Biochemist: The target is a CRM domain-containing protein, with this sequence: MLSREKKSLRQIAHHLDSVILVGDQGVTSGVELETERALKDHELIKVKISISDREARDLAAHALAATCHAEIVQRIGRVFVFYRENPKANPKLSNVKRFA

The starting antibody Fv is: VH: QVQLVQSGGEVKKPGASVKVSCKASGYTFTNFNISWVRQAPGQGLEWMGWINPNNGNTNYEQKFQGRVTMTTDTSTGTAYMELRSLTSDDTAVYYCARDYKVLKNYILSAGMGVWGQGTTVTVSS VL: DIQLTQSPDSLAVSLGERATINCKSSQSLLESKFNKNFLAWYQQKPGQPPKLLIYWADIRLSGVPDRFSGSGSGTDFTLTISSLQAEDVAVYYCQQLYSSSYTFGGGTKVDIK

The predicted pose of the binder on its target:
Amino acid sequence: MLSREKKSLRQIAHHLDSVILVGDQGVTSGVELETERALKDHELIKVKISISDREARDLAAHALAATCHAEIVQRIGRVFVFYRENPKANPKLSNVKRFA
Amino acid sequence: QVQLVQSGGEVKKPGASVKVSCKASGYTFTNFNISWVRQAPGQGLEWMGWINPNNGNTNYEQKFQGRVTMTTDTSTGTAYMELRSLTSDDTAVYYCARDYKVLKNYILSAGMGVWGQGTTVTVSS
Amino acid sequence: DIQLTQSPDSLAVSLGERATINCKSSQSLLESKFNKNFLAWYQQKPGQPPKLLIYWADIRLSGVPDRFSGSGSGTDFTLTISSLQAEDVAVYYCQQLYSSSYTFGGGTKVDIK
């Protein structure tokens, strides 16, 4: 993804609330399924990862993004901005299309 | 805060065995594999195998099959590596390292992000 | 068995200049299911354990300076230090974690010219 495209996505994401919470149990099958649904609908989402171990938190974020085929476009503390394009996304649900 | 602390150095005779301990702290021990890596003097890194503390499964490098046993004690958060039938070629620094295993559907190894301080094993007559 | 060949064996680079280290794999390290290359880069200073810098070929571990970057895909990988600092004098290793046997490259020693 180009640096200019990431800047545009970060500006949109600034106004979003976290929709996925990853707790001390890490990346469970429930978290994976919920993240997949959120990316399919919204394309651009915030994921909050409350794992206290910084290395485990960063690895959990990247593992979740990899399994969901998403890109991490920003990190702010424990919040990670995930992006996955869905050309068939409903324009009323897609954060990229509805906030463009 | 995440730490792996290894047992002290050892001097062994050929034919003996050595058992190195690796005490983990600061994280949930069963969430990550432990790899063992050694380094002979002036040489590169050699991966020996890993153990999954959650289920006790091991994967040993072929060179060490039959000579190495990796175990864990989940009640103390401690990993162990035992190497048998030592020769002078086994003189090395032995490291434990935390490997990453988070996704339930896949073993995703990202590498070894946390290392013990190393344990020097010297095998001499 | 996957073999990793690092080049060069050693290099000397002036302070503030770019250092480039290559790692070539005998087989592709690309896991198509995740579209990720299972290759890591480590830094090791004398008397210390190795330190992970980069995983999955291009993801920098938290706390690693921005001057370190990884690139490449398939069989050819590069570690770049964009502006060499005195504390970067070390031996650098690549490691593949694609196969069941996690092999290391032979190492590249980086010194100041």

Structural biologist: None of these binders has been made or assayed, so every structure and binding effect is a prediction.

Biochemist: Numbering each chain sequentially, what happens with heavy-chain R98S and V114F together?

Structural biologist: Predicted binding is reduced relative to the start. Both sit in CDR-H3, where R98 forms salt bridges with target D53 and E55, and V114 only grazes E55. Serine cannot supply that charge pairing, a plausible cause, but the mutant has no reliable pose and the mutations are not separated.

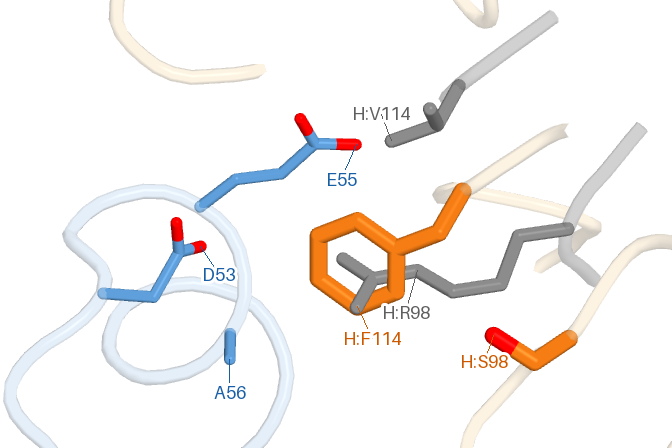
Heavy-chain R98S and V114F near target D53, E55 and A56, with old side chains in gray, new ones in orange and target residues in blue. Throughout, dashed lines are the polar contacts of just the one model drawn; the text follows the consensus of the predictions, so the two can differ.

Biochemist: What about heavy-chain G26R?

Structural biologist: Predicted binding is essentially unchanged. Neither glycine nor arginine at this CDR-H1 position keeps a contact with the target, so the added charge appears to find no partner.

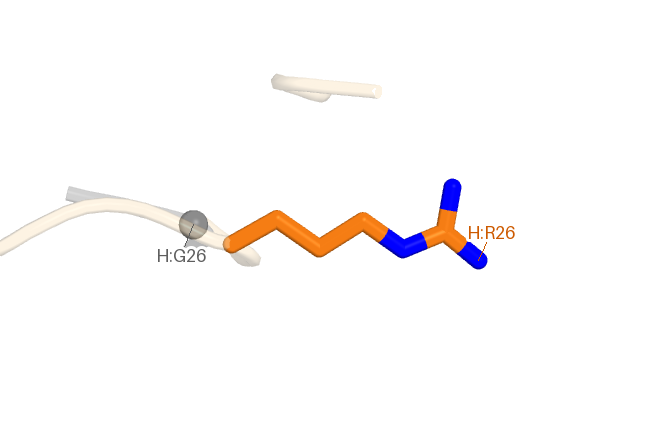
Heavy-chain G26R, with no target residue close enough to show.

Biochemist: And heavy-chain R98S with light-chain F34Y?

Structural biologist: That gives a large predicted loss. The arginine that pairs with target D53 and E55 is gone again, while light-chain F34, which rests on target T67 from CDR-L1, gains a hydroxyl. Losing the salt bridges probably contributes, but without a dependable pose I cannot say what the tyrosine does.

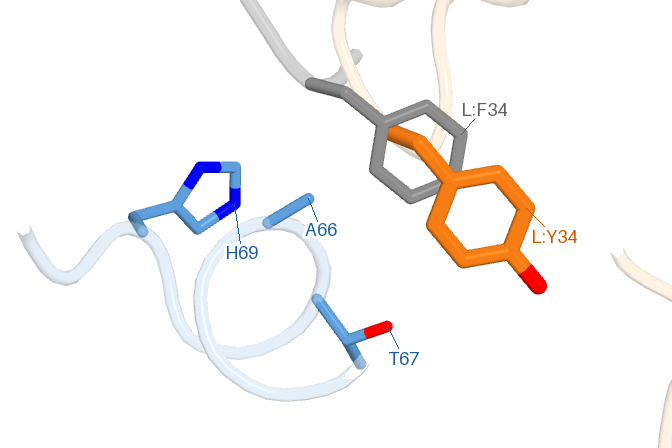
Light-chain F34Y beside target A66, T67 and H69.

Biochemist: How does heavy-chain Y100Q fare?

Structural biologist: Predicted affinity decreases. In the running best, this CDR-H3 tyrosine lies against target L59. The mutant cannot be placed with confidence, but I infer that a flexible, polar glutamine covers that leucine less well than a broad aromatic ring.

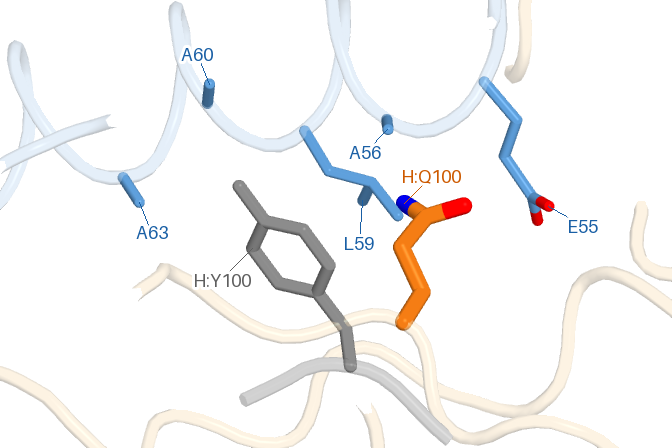
Heavy-chain Y100Q, laid onto the earlier design's pose, with target E55, A56, L59, A60 and A63.

Biochemist: What does heavy-chain F32Y do?

Structural biologist: It is about level by the score. Either ring at this CDR-H1 position sits against target A56. The contact survives, and the extra hydroxyl brings no evident benefit, so phenylalanine stays.

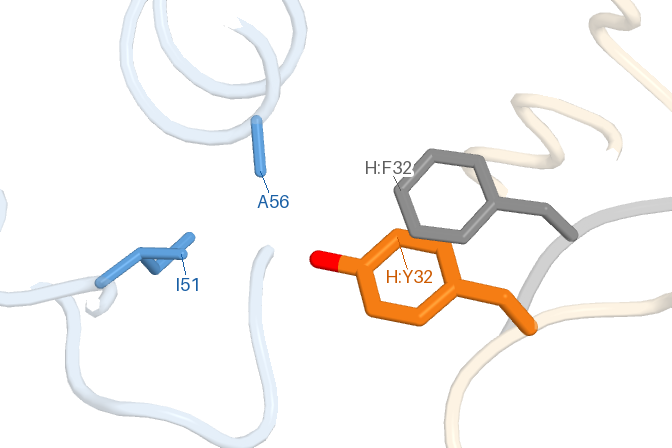
Heavy-chain F32Y near target I51 and A56.

Biochemist: And light-chain Y55K?

Structural biologist: The modelled interface deteriorates sharply. Although it is a framework residue, this tyrosine presses against target L59 and H62 and hydrogen-bonds to the histidine. The lysine mutant has no trustworthy pose. It probably suffers from losing the ring and putting a charge next to a hydrophobic part of the target helix.

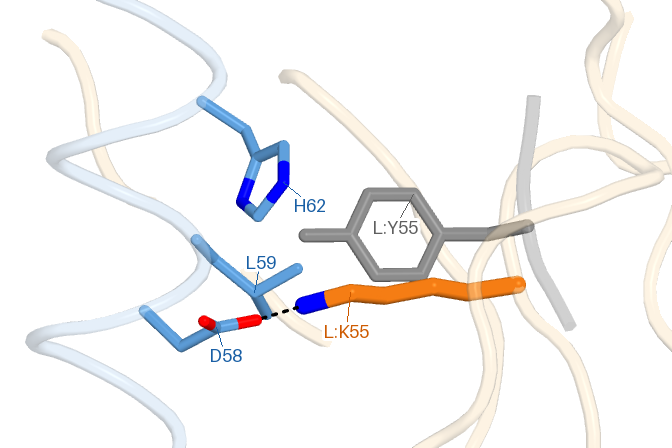
Light-chain Y55K with target D58, L59 and H62.

Biochemist: What comes of light-chain L61F?

Structural biologist: There is no clear predicted gain or loss. Phenylalanine in CDR-L2 leans on target E55 as leucine does. Elsewhere, heavy-chain N105 gains a hydrogen bond to target S29, while packing is lost between heavy-chain V102 and target V27 and between light-chain S62 and target R54. These shifts may offset each other.

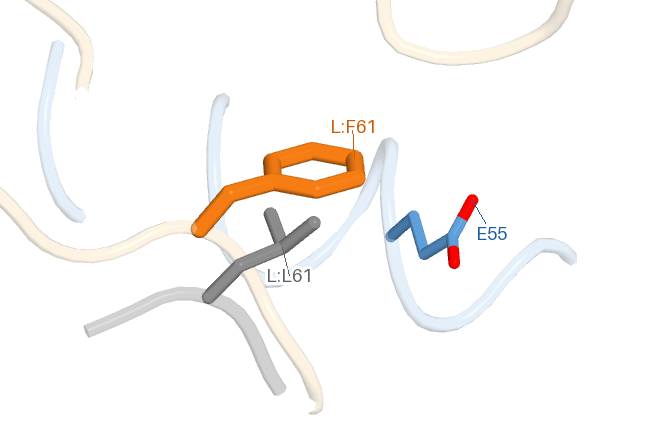
Light-chain L61F next to target E55.

Biochemist: How about heavy-chain Y100R together with N105Y?

Structural biologist: Predicted affinity decreases greatly. Within CDR-H3, Y100 covers target L59, whereas N105 has no lasting contact in the running best. The new contacts are too uncertain to describe. As with glutamine, removing the ring at position 100 may be costly, although the bulkier residue at 105 could share the blame.

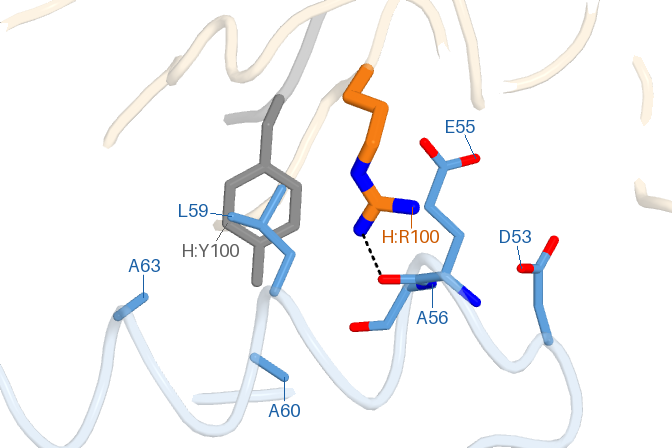
Heavy-chain Y100R among target D53, E55, A56, L59, A60 and A63.

Biochemist: And light-chain F34Q?

Structural biologist: Predicted binding stays about the same. Glutamine trades the ring's packing on target T67 for a hydrogen bond to it, and threonine can suit either, having both a methyl and a hydroxyl. Light-chain W56 also gains contact with target L59, while light-chain Y55 loses its packing on target H62 and light-chain S62 its hydrogen bond to target D58. The mutation is not kept.

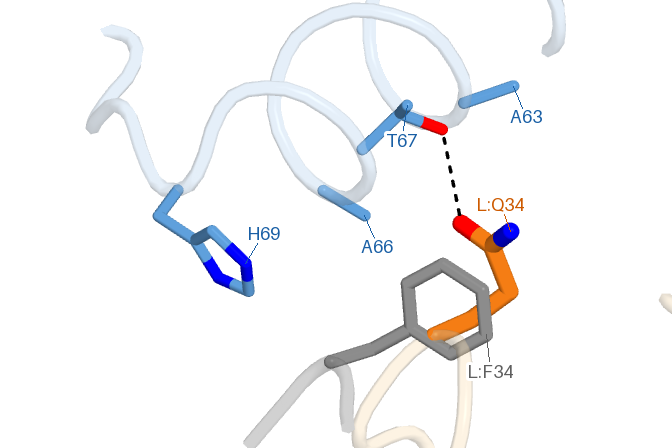
Light-chain F34Q near target A63, A66, T67 and H69.

Biochemist: What is the result for light-chain Y55D?

Structural biologist: It is far inferior by the score. The ring that meets target L59 and H62 gives way to a short acid, and no convincing pose emerges. Nearby target D58 might repel aspartate, but since lysine also does badly, the simpler inference is that this spot prefers a ring to either charge.

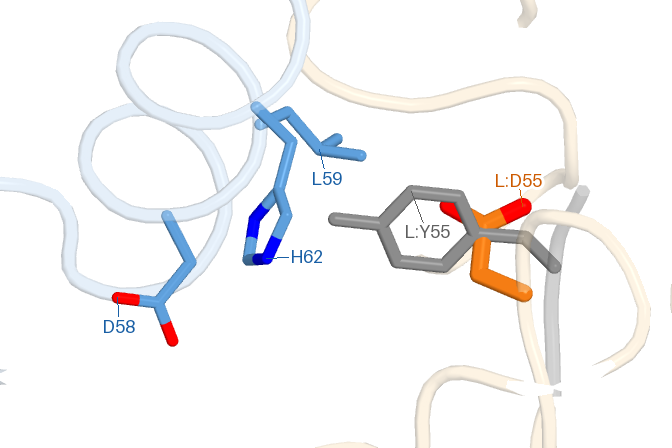
Light-chain Y55D, laid onto the earlier design's pose, with target D58, L59 and H62.

Biochemist: What about heavy-chain G26N?

Structural biologist: Predicted affinity holds roughly steady. Asparagine, like glycine, makes no persistent target contact here. Heavy-chain V102 loses its packing on target V27, and light-chain Y55 on target H62, without an apparent cost. The starting design is still the running best.

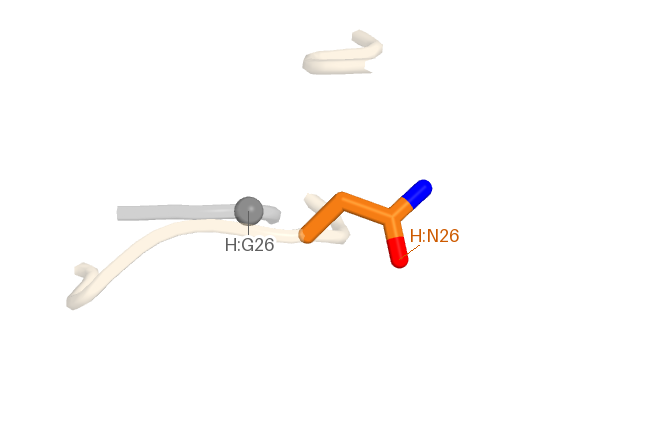
Heavy-chain G26N, with no target residue near enough to be drawn.

Biochemist: How does heavy-chain L103G do with light-chain Y55F?

Structural biologist: Predicted binding is improved, and both mutations enter the running best. In CDR-H3, heavy-chain L103 touches target V27 and T67; glycine gives up that packing and makes a backbone-to-backbone hydrogen bond with V27. Its small size and flexibility may let the main chain approach. Light-chain F55 keeps the packing on target L59 and H62 without the hydrogen bond, suggesting that the ring matters more than the hydroxyl. Neither mutation appears alone, so the credit belongs to the pair.

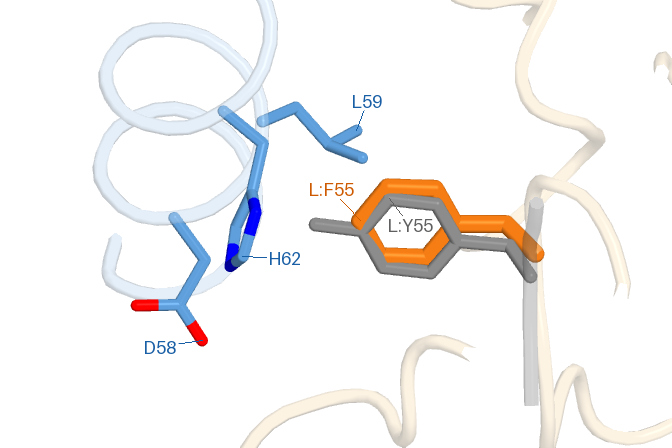
Light-chain Y55F beside target D58, L59 and H62.

Biochemist: From there, what do heavy-chain G103D and Y106K do?

Structural biologist: They leave predicted binding about unchanged and are not carried forward. Aspartate loses the backbone hydrogen bond to target V27, and lysine loses the tyrosine's faint touch on target E32. Neither new CDR-H3 residue holds a contact. That cautions against treating the backbone bond as the explanation for the previous gain.

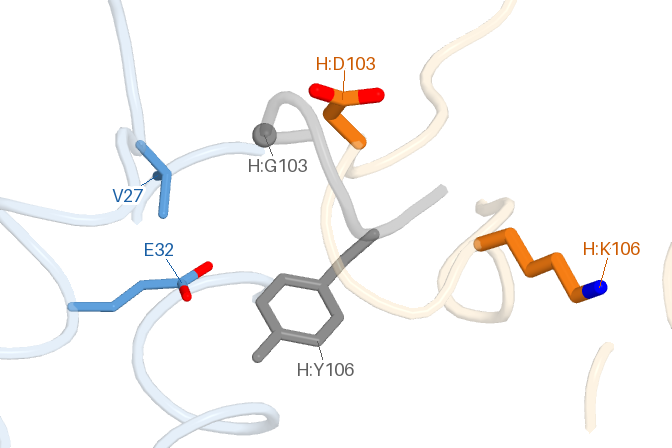
Heavy-chain G103D and Y106K with target V27 and E32.

Biochemist: And heavy-chain R98K with V102F?

Structural biologist: The pair brings a predicted loss. In this running best, heavy-chain R98 forms a salt bridge with target D53, and lysine retains it. Heavy-chain V102 contacts target V27 and A63, whereas phenylalanine lies on L59, A60 and A63. These contacts do not readily explain the loss. Lysine's different geometry or the move away from V27 could matter.

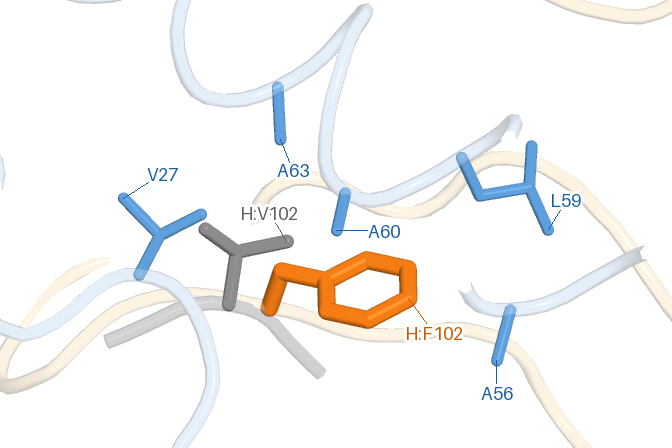
Heavy-chain V102F near target V27, A56, L59, A60 and A63.

Biochemist: What happens with heavy-chain R98Y?

Structural biologist: Predicted affinity decreases. The salt bridge to target D53 disappears, and tyrosine finds no stable contact in its place. Here the position changes alone, giving the clearest sign that arginine suits this acidic patch.

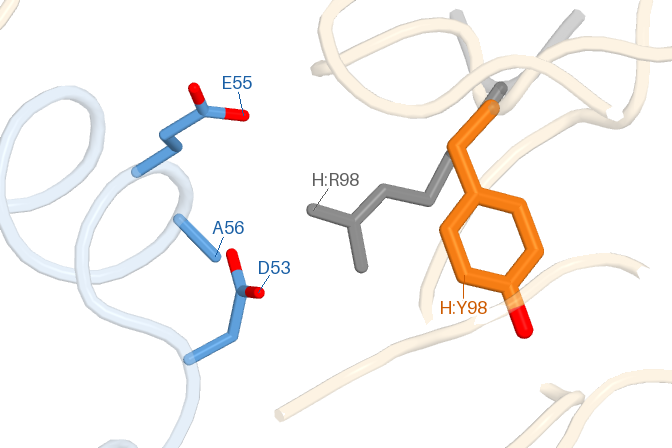
Heavy-chain R98Y beside target D53, E55 and A56.

Biochemist: How about heavy-chain G113S?

Structural biologist: By the score it roughly ties with the running best, so glycine stays. This CDR-H3 position brushes target E55, and serine brushes L59 as well. Such marginal contacts seem too light to make a difference.

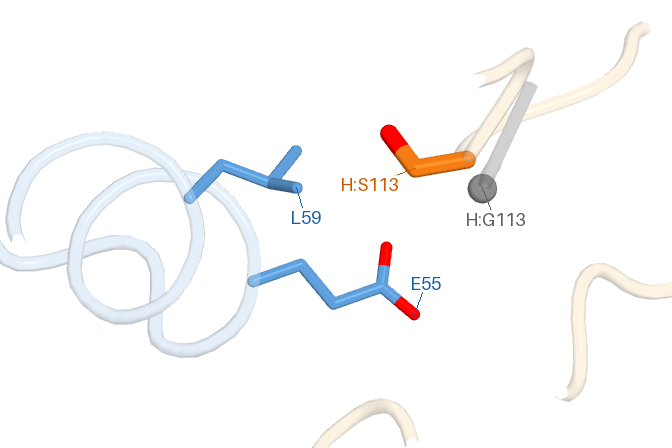
Heavy-chain G113S near target E55 and L59.

Biochemist: And heavy-chain A110F?

Structural biologist: The modelled interface improves, and this mutant becomes the running best. Alanine in CDR-H3 scarcely reaches target L59, while phenylalanine settles against both L59 and A63. The larger ring probably buries more of the helix's hydrophobic face, enough to outweigh the lost packing of light-chain S62 on target R54.

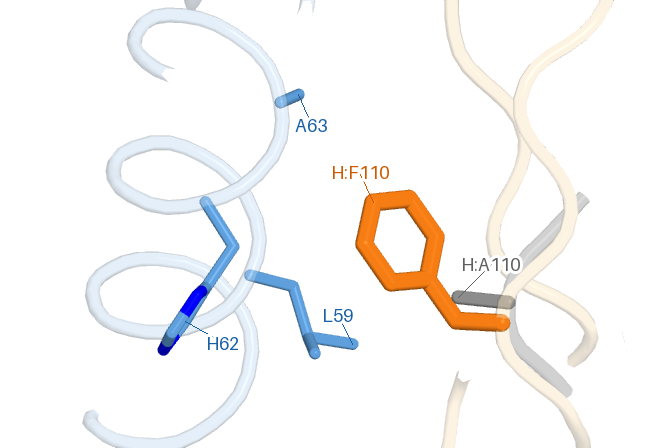
Heavy-chain A110F with target L59, H62 and A63.

Biochemist: Which design is best overall?

Structural biologist: The one carrying heavy-chain L103G and A110F with light-chain Y55F. It is far superior to the start by the score, though its interface is predicted with only moderate confidence. Its sequence is: VH: QVQLVQSGGEVKKPGASVKVSCKASGYTFTNFNISWVRQAPGQGLEWMGWINPNNGNTNYEQKFQGRVTMTTDTSTGTAYMELRSLTSDDTAVYYCARDYKVGKNYILSFGMGVWGQGTTVTVSS VL: DIQLTQSPDSLAVSLGERATINCKSSQSLLESKFNKNFLAWYQQKPGQPPKLLIFWADIRLSGVPDRFSGSGSGTDFTLTISSLQAEDVAVYYCQQLYSSSYTFGGGTKVDIK

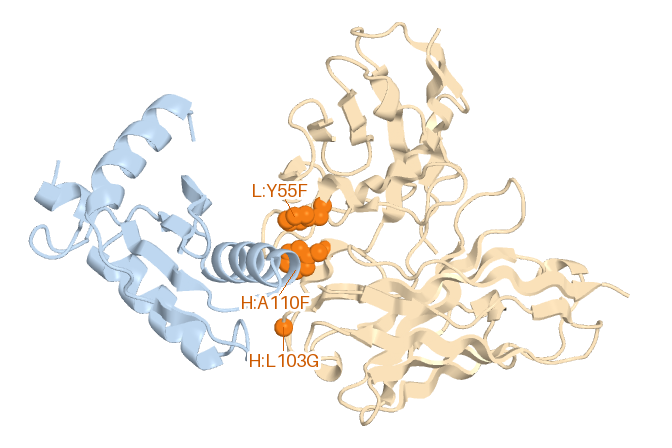
The whole final complex, with the target in pale blue, the binder in pale orange and side chains that differ from the start as orange spheres.

Biochemist: So what does this target want from a binder?

Structural biologist: The predictions favor aromatic and nonpolar cover over the helical surface around target L59, H62 and A63. Heavy-chain Y100 and F110 and light-chain F55 all bring rings to L59. Around them, heavy-chain V102 and L108 meet target A63, with V102 also reaching target V27, and light-chain W56 and I59 meet target H62, although none of those surrounding residues is mutated alone. At the acidic patch of target D53 and E55, the predictions favor arginine at heavy-chain 98.

Other positions look more permissive. Heavy-chain 32 accepts phenylalanine or tyrosine, light-chain 34 phenylalanine or glutamine, and light-chain 61 leucine or phenylalanine. Glycine at heavy-chain 103 is favored in combination with light-chain F55, but its backbone hydrogen bond is not among the final model's contacts. The mutations at heavy-chain 26 and 113, which have little or no contact, offer no predicted benefit.

The predictions argue against replacing heavy-chain R98, putting a charge at light-chain 55, or exchanging the ring at heavy-chain 100 for a polar or charged side chain. They favor keeping the salt bridges and extending hydrophobic contact where a small residue, like alanine at heavy-chain 110, falls just short of the helix.